A binder for this site on the ribonuclease P protein component had to cover exposed aromatic and aliphatic side chains while also accommodating the lysines, glutamate and polar backbone beside them. Burying nonpolar surface is generally favorable, but a polar group stripped of water needs a new partner.

Target sequence: MLKLKTKSEFLKVYNQGEKHFGYFQLIYFKKNNLNENRLGVVASKKTGNAVCRNKLKRLFRENFRKQDENLKQGYDIVFIAKKNAGEQFKTLSLSMIEKDSVKIFKRAKMFL

Starting nanobody sequence: QVQLQESGGGLVQPGGSLRLSCAASGFTLSDNNMYWVRQAPEKGLEWVSTIISIIDRIYYKDSVKGRFTVSRDNAKNTLYLQMNSLKPEDAAQYYCAKPRPGTRYSRIEYLSRGQGTQVTVSS

All structures here were generated by a model, and all effects on binding were predicted from them rather than measured. Residues are numbered sequentially along each chain, not by an antibody scheme.

At the start, the binder's CDR2 loop lay against target Leu11, Tyr14, Leu26, Val42 and Ile80 and reached Lys46. CDR1 touched target Tyr28, while CDR3 ran along the stretch from Asn15 to His20. Each variant was compared with the current lead, the best design up to that point.

Round 1 changed binder arginine 107 to glycine in CDR3, where the arginine had only grazed target Asn15 and Gln16. The variant ranked far higher and became the current lead. Gly107 itself scarcely reached Asn15, but binder Ser106 now rested against target Gln16, while binder Tyr105 lost its hydrogen bond to Glu18. Removing a long, mostly idle side chain probably let the loop settle more comfortably.

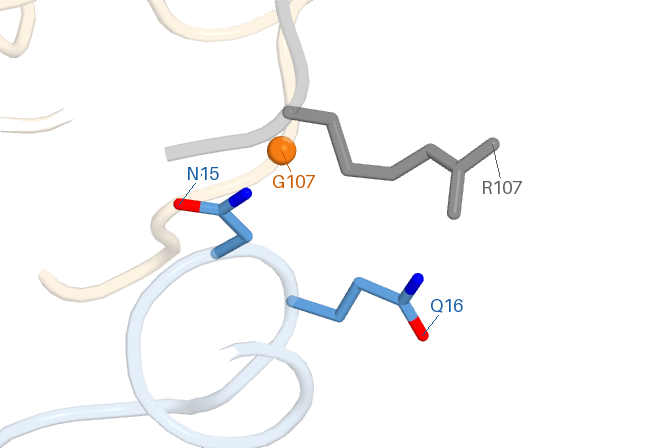
Arginine 107 to glycine, with the old side chain in gray, the new residue in orange and target Asn15 and Gln16 in blue. Here and below, any dashes link polar atoms that lie close in one sampled model; a bond that most other predictions lack is treated as absent in the text.

Round 2 changed binder asparagine 33 to phenylalanine, replacing a CDR1 amide that hydrogen-bonded to target Tyr28. The mutation was expected to hurt badly and was discarded. No reliable bound arrangement emerged, although a bulky ring unable to make that bond plausibly suited the position poorly.

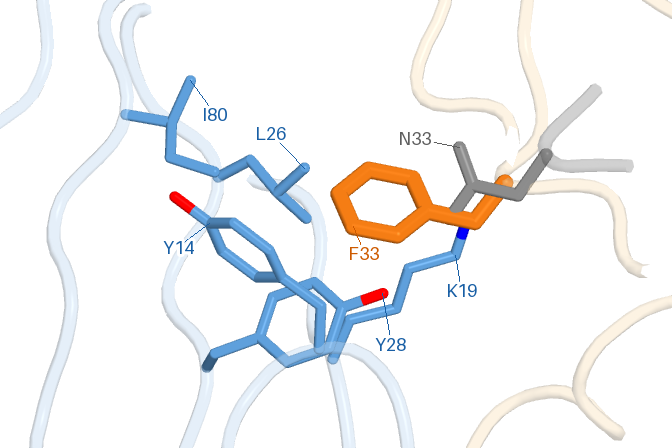
Asparagine 33 to phenylalanine, with target Tyr14, Lys19 and Tyr28.

In round 3, the mutation was binder threonine 50 to tyrosine, at a CDR2 position hydrogen-bonded to target Asn15. This variant ranked far lower, and the model could not place it with any certainty. Tyrosine also has a hydroxyl, but carries it much farther from the backbone, so it may have crowded the target helix.

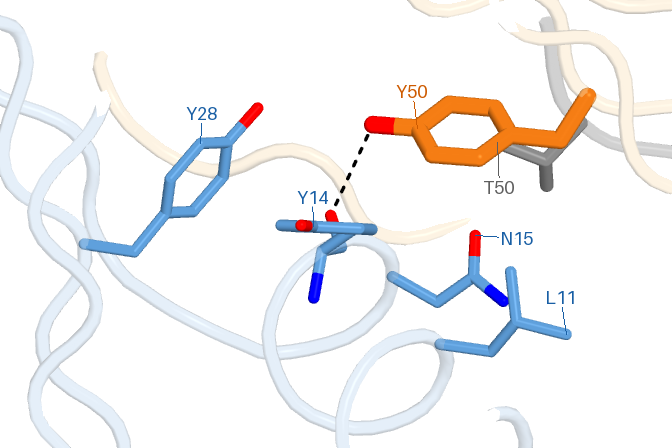
Threonine 50 to tyrosine, with target Leu11, Tyr14 and Asn15.

Round 4 took binder tyrosine 105 to arginine in CDR3, where the ring had lain against target Glu18. The mutation was predicted to boost binding and was kept. Arg105 formed a salt bridge with Glu18, which in this setting probably served better than a tyrosine no longer hydrogen-bonded to it.

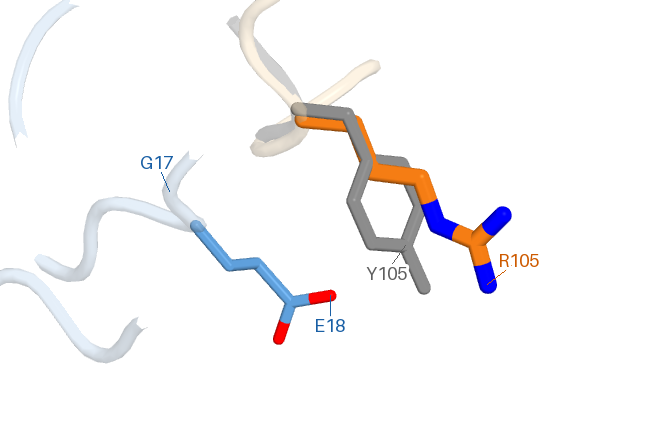
Tyrosine 105 to arginine, with target Gly17 and Glu18.

Round 5 changed binder serine 53 to tyrosine, at a CDR2 position with a backbone hydrogen bond to target Lys46. The variant underperformed in silico. That bond survived, but binder Ile54 lost contact with target Lys82, and binder Asp56 lost its salt bridge to Lys46. The larger side chain apparently disturbed its neighbors without adding anything.

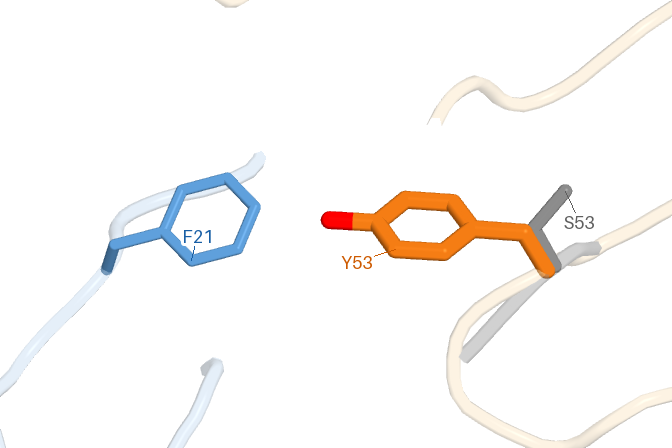
Serine 53 to tyrosine, with target Phe21.

Round 6 tested binder serine 106 to arginine. This CDR3 serine had nestled against target Asn15 and Gln16, hydrogen-bonded to the backbone of Tyr14 and Gly17, and paired its own backbone with Gly17. By the model, the variant was much less likely to bind. It yielded no dependable complex, perhaps because arginine was too long for so close an approach and brought positive charge near target Lys19.

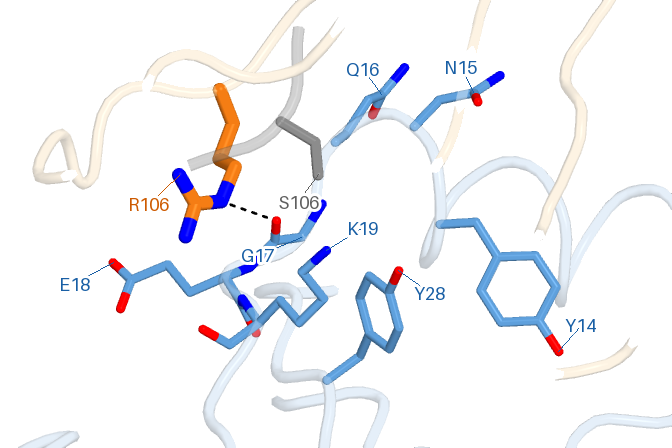
Serine 106 to arginine, with target Tyr14 through Lys19.

In round 7, binder isoleucine 54 to tryptophan enlarged a CDR2 residue seated against target Leu26, Ile80 and Lys82. The mutation was predicted to diminish binding sharply. Tryptophan still touched Leu26 but met Lys19 and Phe21 instead of Ile80 and Lys82, and binder Arg104 lost contact with target Glu18. The ring was probably too large for the isoleucine's seat.

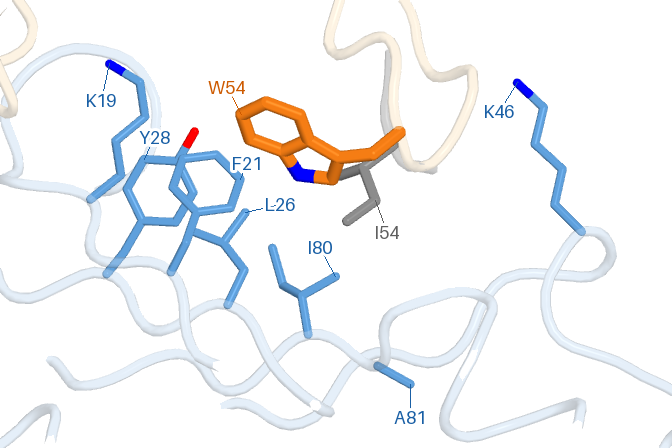
Isoleucine 54 to tryptophan, with target Lys19, Phe21, Leu26 and Ile80.

Round 8 changed binder isoleucine 52 to leucine, at a CDR2 position resting on target Tyr14. It ranked lower than the current lead. Leucine still reached Tyr14, but binder Ile55 no longer did. Moving a branch point, even at constant size, seemed enough to alter how neighboring side chains shared the ring.

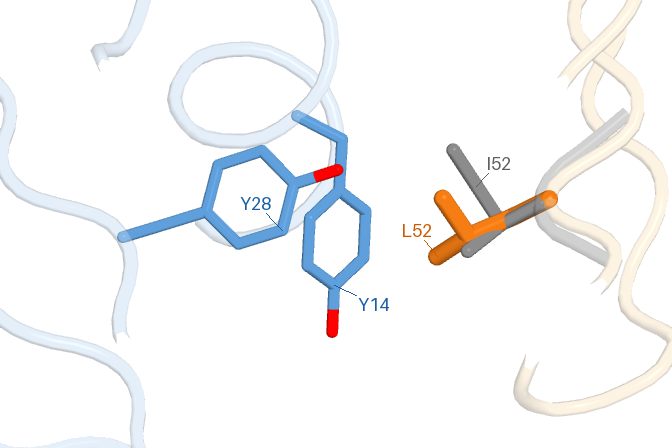
Isoleucine 52 to leucine, with target Tyr14 and Tyr28.

Round 9 took binder aspartate 56 to tyrosine. The CDR2 aspartate had lain alongside target Lys46 and formed a salt bridge with it. This mutation was expected to hurt. Tyrosine stayed against the lysine but could not pair with its charge, and the backbone hydrogen bond between binder Ser53 and Lys46 also disappeared. The carboxylate had probably helped hold the lysine in place.

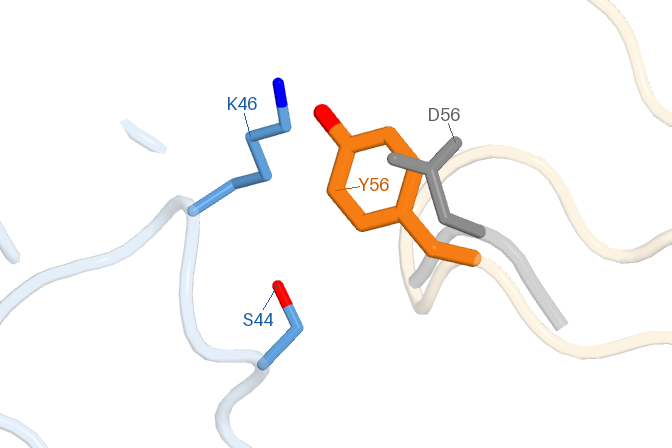
Aspartate 56 to tyrosine, with target Ser44 and Lys46.

Round 10 changed binder serine 106 to aspartate, again replacing the residue bonded to the backbone of target Tyr14 and Gly17. The variant outperformed the current lead in silico and replaced it. Aspartate traded the serine's contacts for a salt bridge with target Lys19, and binder Thr50 gained contact with target Leu11. A short side chain of complementary charge apparently more than repaid the lost bonds.

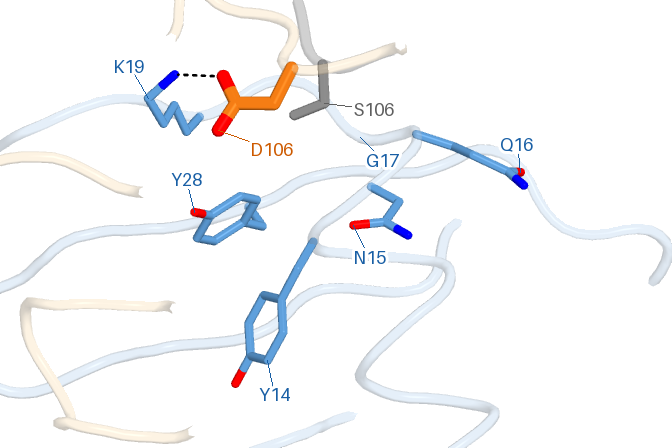
Serine 106 to aspartate, with target Tyr14, Gly17 and Lys19.

In round 11, the mutation was binder proline 99 to aspartate, at a CDR3 position that only brushed target Lys19. The variant ranked far lower. Asp99 formed a salt bridge with Lys19, and binder Tyr35 gained a hydrogen bond to the backbone of target Tyr14. However, binder Arg104 lost its backbone pairing with Lys19 and its hold on His20. Proline may have maintained a loop shape worth more than the added bonds.

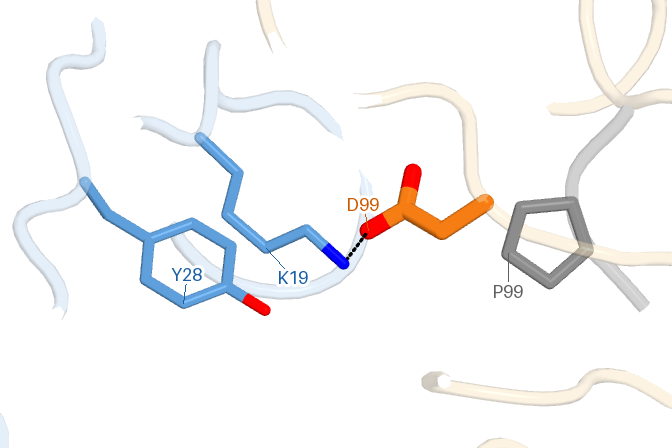
Proline 99 to aspartate, with target Lys19 and Tyr28.

Round 12 changed binder arginine 105 to phenylalanine. In the current lead, the arginine leaned on target Glu18 and hydrogen-bonded to the backbone of Gln16. The ranking was essentially unchanged, so arginine stayed. Phenylalanine lay across Gly17 and Glu18, suggesting that surface contact could substitute for the polar bond and that charge was not essential here.

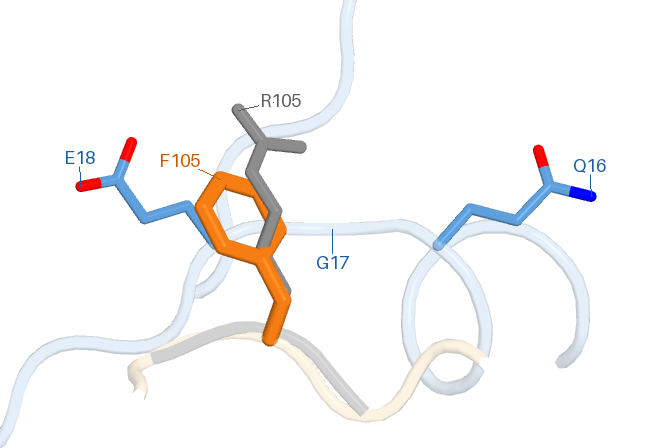
Arginine 105 to phenylalanine, with target Gln16, Gly17 and Glu18.

Round 13 combined binder isoleucine 52 to leucine, tyrosine 59 to phenylalanine and arginine 104 to glycine. Ile52 had touched target Tyr14, and Tyr59 had touched Lys7, Leu11 and Tyr14. Arg104 had rested on target Glu18 and His20, hydrogen-bonded to His20 and paired backbones with Lys19, close to the like charge of the target's Arg107.

Together, the mutations were predicted to diminish binding greatly. Leu52 kept its Tyr14 contact, Phe59 lost Lys7, Gly104 retained only the backbone bond, and binder Thr50 parted from target Leu11. Reduced packing and a looser CDR3 were plausible causes. Leu52 had ranked lower alone, but the larger drop could not be assigned to any one mutation.

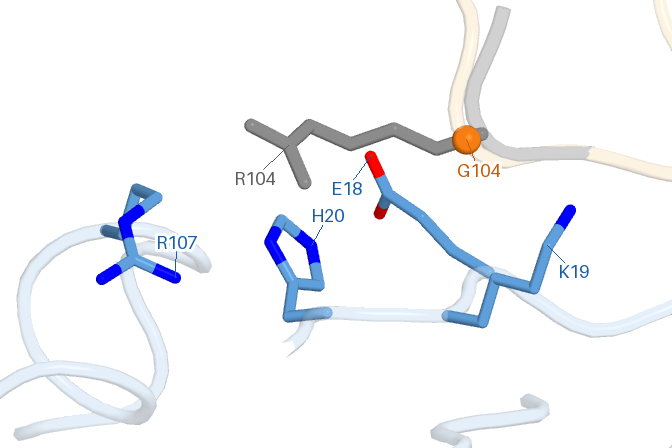
Arginine 104 to glycine, with target Glu18, Lys19, His20 and Arg107.

Round 14 combined binder asparagine 33 to aspartate, arginine 104 to proline and aspartate 106 to threonine. Asn33 had hydrogen-bonded to target Tyr28, Arg104 had engaged Glu18 through His20, and Asp106 had formed the salt bridge to Lys19. The variant was more likely to bind, by the model, and became the current lead.

Asp33 took over the Lys19 salt bridge while keeping the Tyr28 bond. Thr106 hydrogen-bonded to the backbone of target Tyr14, Gln16 and Gly17. Pro104 preserved the packing and backbone pairing, lost the His20 hydrogen bond and removed a positive charge near target Arg107. Binder Thr50 lost contact with target Leu11. The set may have succeeded by satisfying both the lysine and the nearby backbone, although no mutation's share was isolated.

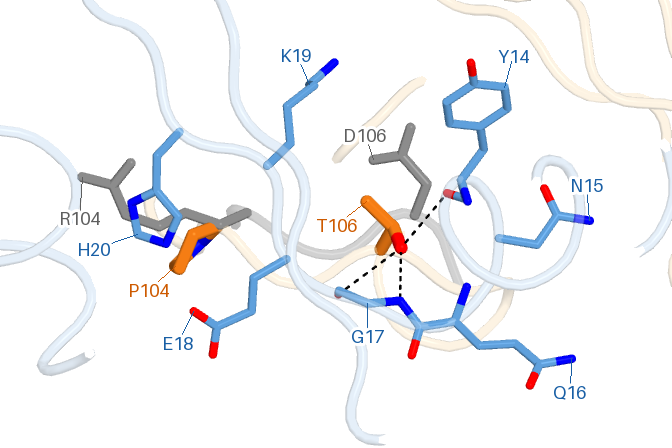
Aspartate 106 to threonine and arginine 104 to proline, with target Tyr14 through His20.

Round 15 changed binder isoleucine 54 to aspartate, at the position touching target Leu26, Ile80 and Lys82. It underperformed severely in silico. Aspartate kept Leu26 and formed a salt bridge with Lys19 but left Ile80 and Lys82. Binder Asp33 also lost its bond to target Tyr28, and binder Asp56 its packing against Lys46. An ion pair probably could not offset placing charge on a nonpolar patch.

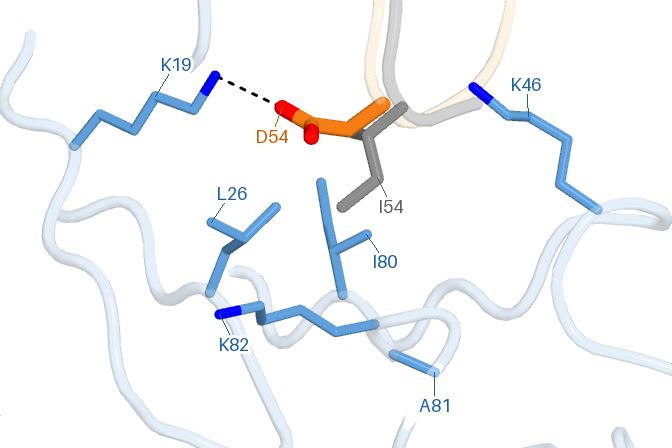
Isoleucine 54 to aspartate, with target Lys19, Leu26, Ile80 and Lys82.

Round 16 took binder tyrosine 35 to isoleucine in CDR1, where the ring made only glancing contact with target Tyr14 and Asn15. The mutation was expected to hurt substantially, and no trustworthy complex was obtained. The sparse contacts did not explain this, though the tyrosine may have supported the binder's own loops.

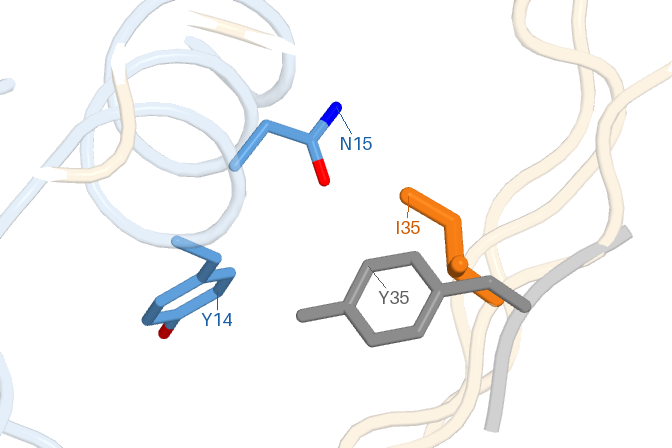
Tyrosine 35 to isoleucine, with target Tyr14 and Asn15.

Round 17 changed binder glycine 107 to phenylalanine. By then, the glycine's backbone was hydrogen-bonded to that of target Asn15. The variant ranked far lower. Phenylalanine touched target Gln16 but gave up the bond, while binder Arg105 lost contact with Glu18 and binder Thr106 lost its bond to Gln16. As with the original arginine, bulk here seemed to keep the loop from lying close.

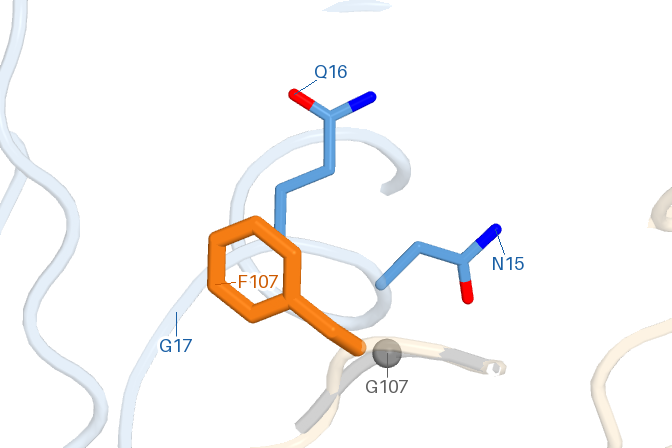
Glycine 107 to phenylalanine, with target Asn15, Gln16 and Gly17.

Round 18 changed binder aspartate 33 to threonine, replacing the partner of target Lys19 and Tyr28. The model rated this variant far less likely to bind. Threonine made neither bond and hardly reached Tyr28. Binder Arg105 gained a salt bridge to target Glu18, and binder Thr106 gained contact with Glu18 and Lys19, but binder Ile55 parted from target Ser44. Threonine probably lacked the polar reach shared by asparagine and aspartate, as well as the latter's charge.

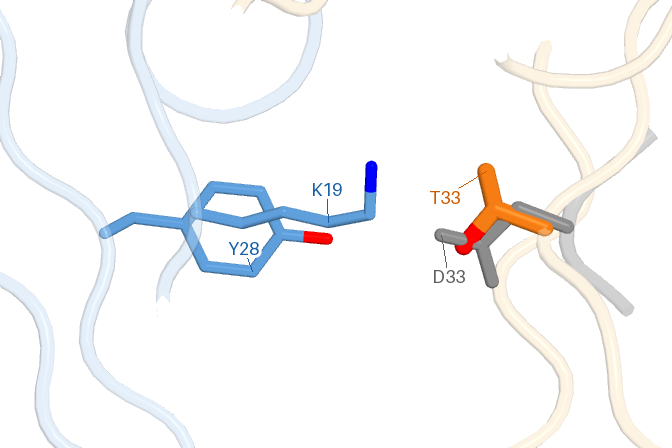
Aspartate 33 to threonine, with target Lys19 and Tyr28.

The best design overall was the lead from round 14. It differed from the start at Asp33, Pro104, Arg105, Thr106 and Gly107, ranked far higher, and had a confidently modelled interface.

Final nanobody sequence: QVQLQESGGGLVQPGGSLRLSCAASGFTLSDNDMYWVRQAPEKGLEWVSTIISIIDRIYYKDSVKGRFTVSRDNAKNTLYLQMNSLKPEDAAQYYCAKPRPGTPRTGIEYLSRGQGTQVTVSS

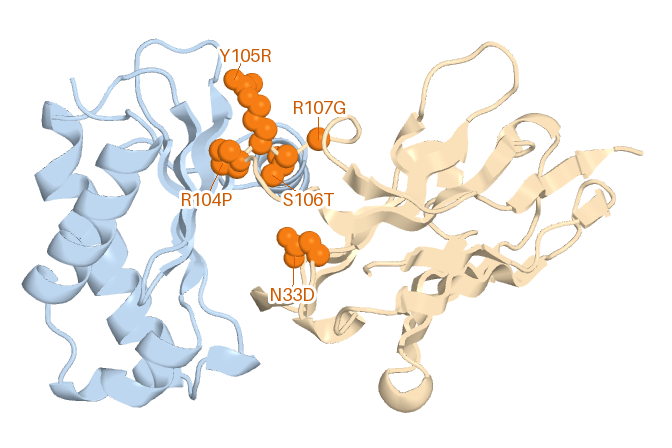
The whole final complex, with the target in pale blue, the binder in pale orange and side chains that differ from the start as orange spheres.

The predictions favored a binder that covered the target's nonpolar surface with closely fitted side chains. Binder Ile52, Ile54 and Ile55 together covered target Tyr14, Leu26, Val42 and Ile80, while binder Trp47 and Tyr59 met Leu11. Short acidic residues suited the adjoining lysines, with binder Asp56 facing target Lys46 and binder Asp33 serving both Lys19 and Tyr28.

Along target Tyr14 to His20, the predictions favored a CDR3 that lay close enough to bond with the backbone. This meant glycine at binder position 107, a small polar or acidic residue at 106, arginine or phenylalanine at 105, and a residue such as proline at 104 that preserved packing. They also favored retaining binder Tyr35 and Pro99 despite their slight contacts. The changes to avoid, by the model, were large side chains at binder positions 33, 50, 53, 54, 106 and 107, altered branching at 52, loss of the acid at 33 or 56, and new salt bridges that displaced nonpolar packing or backbone hydrogen bonds.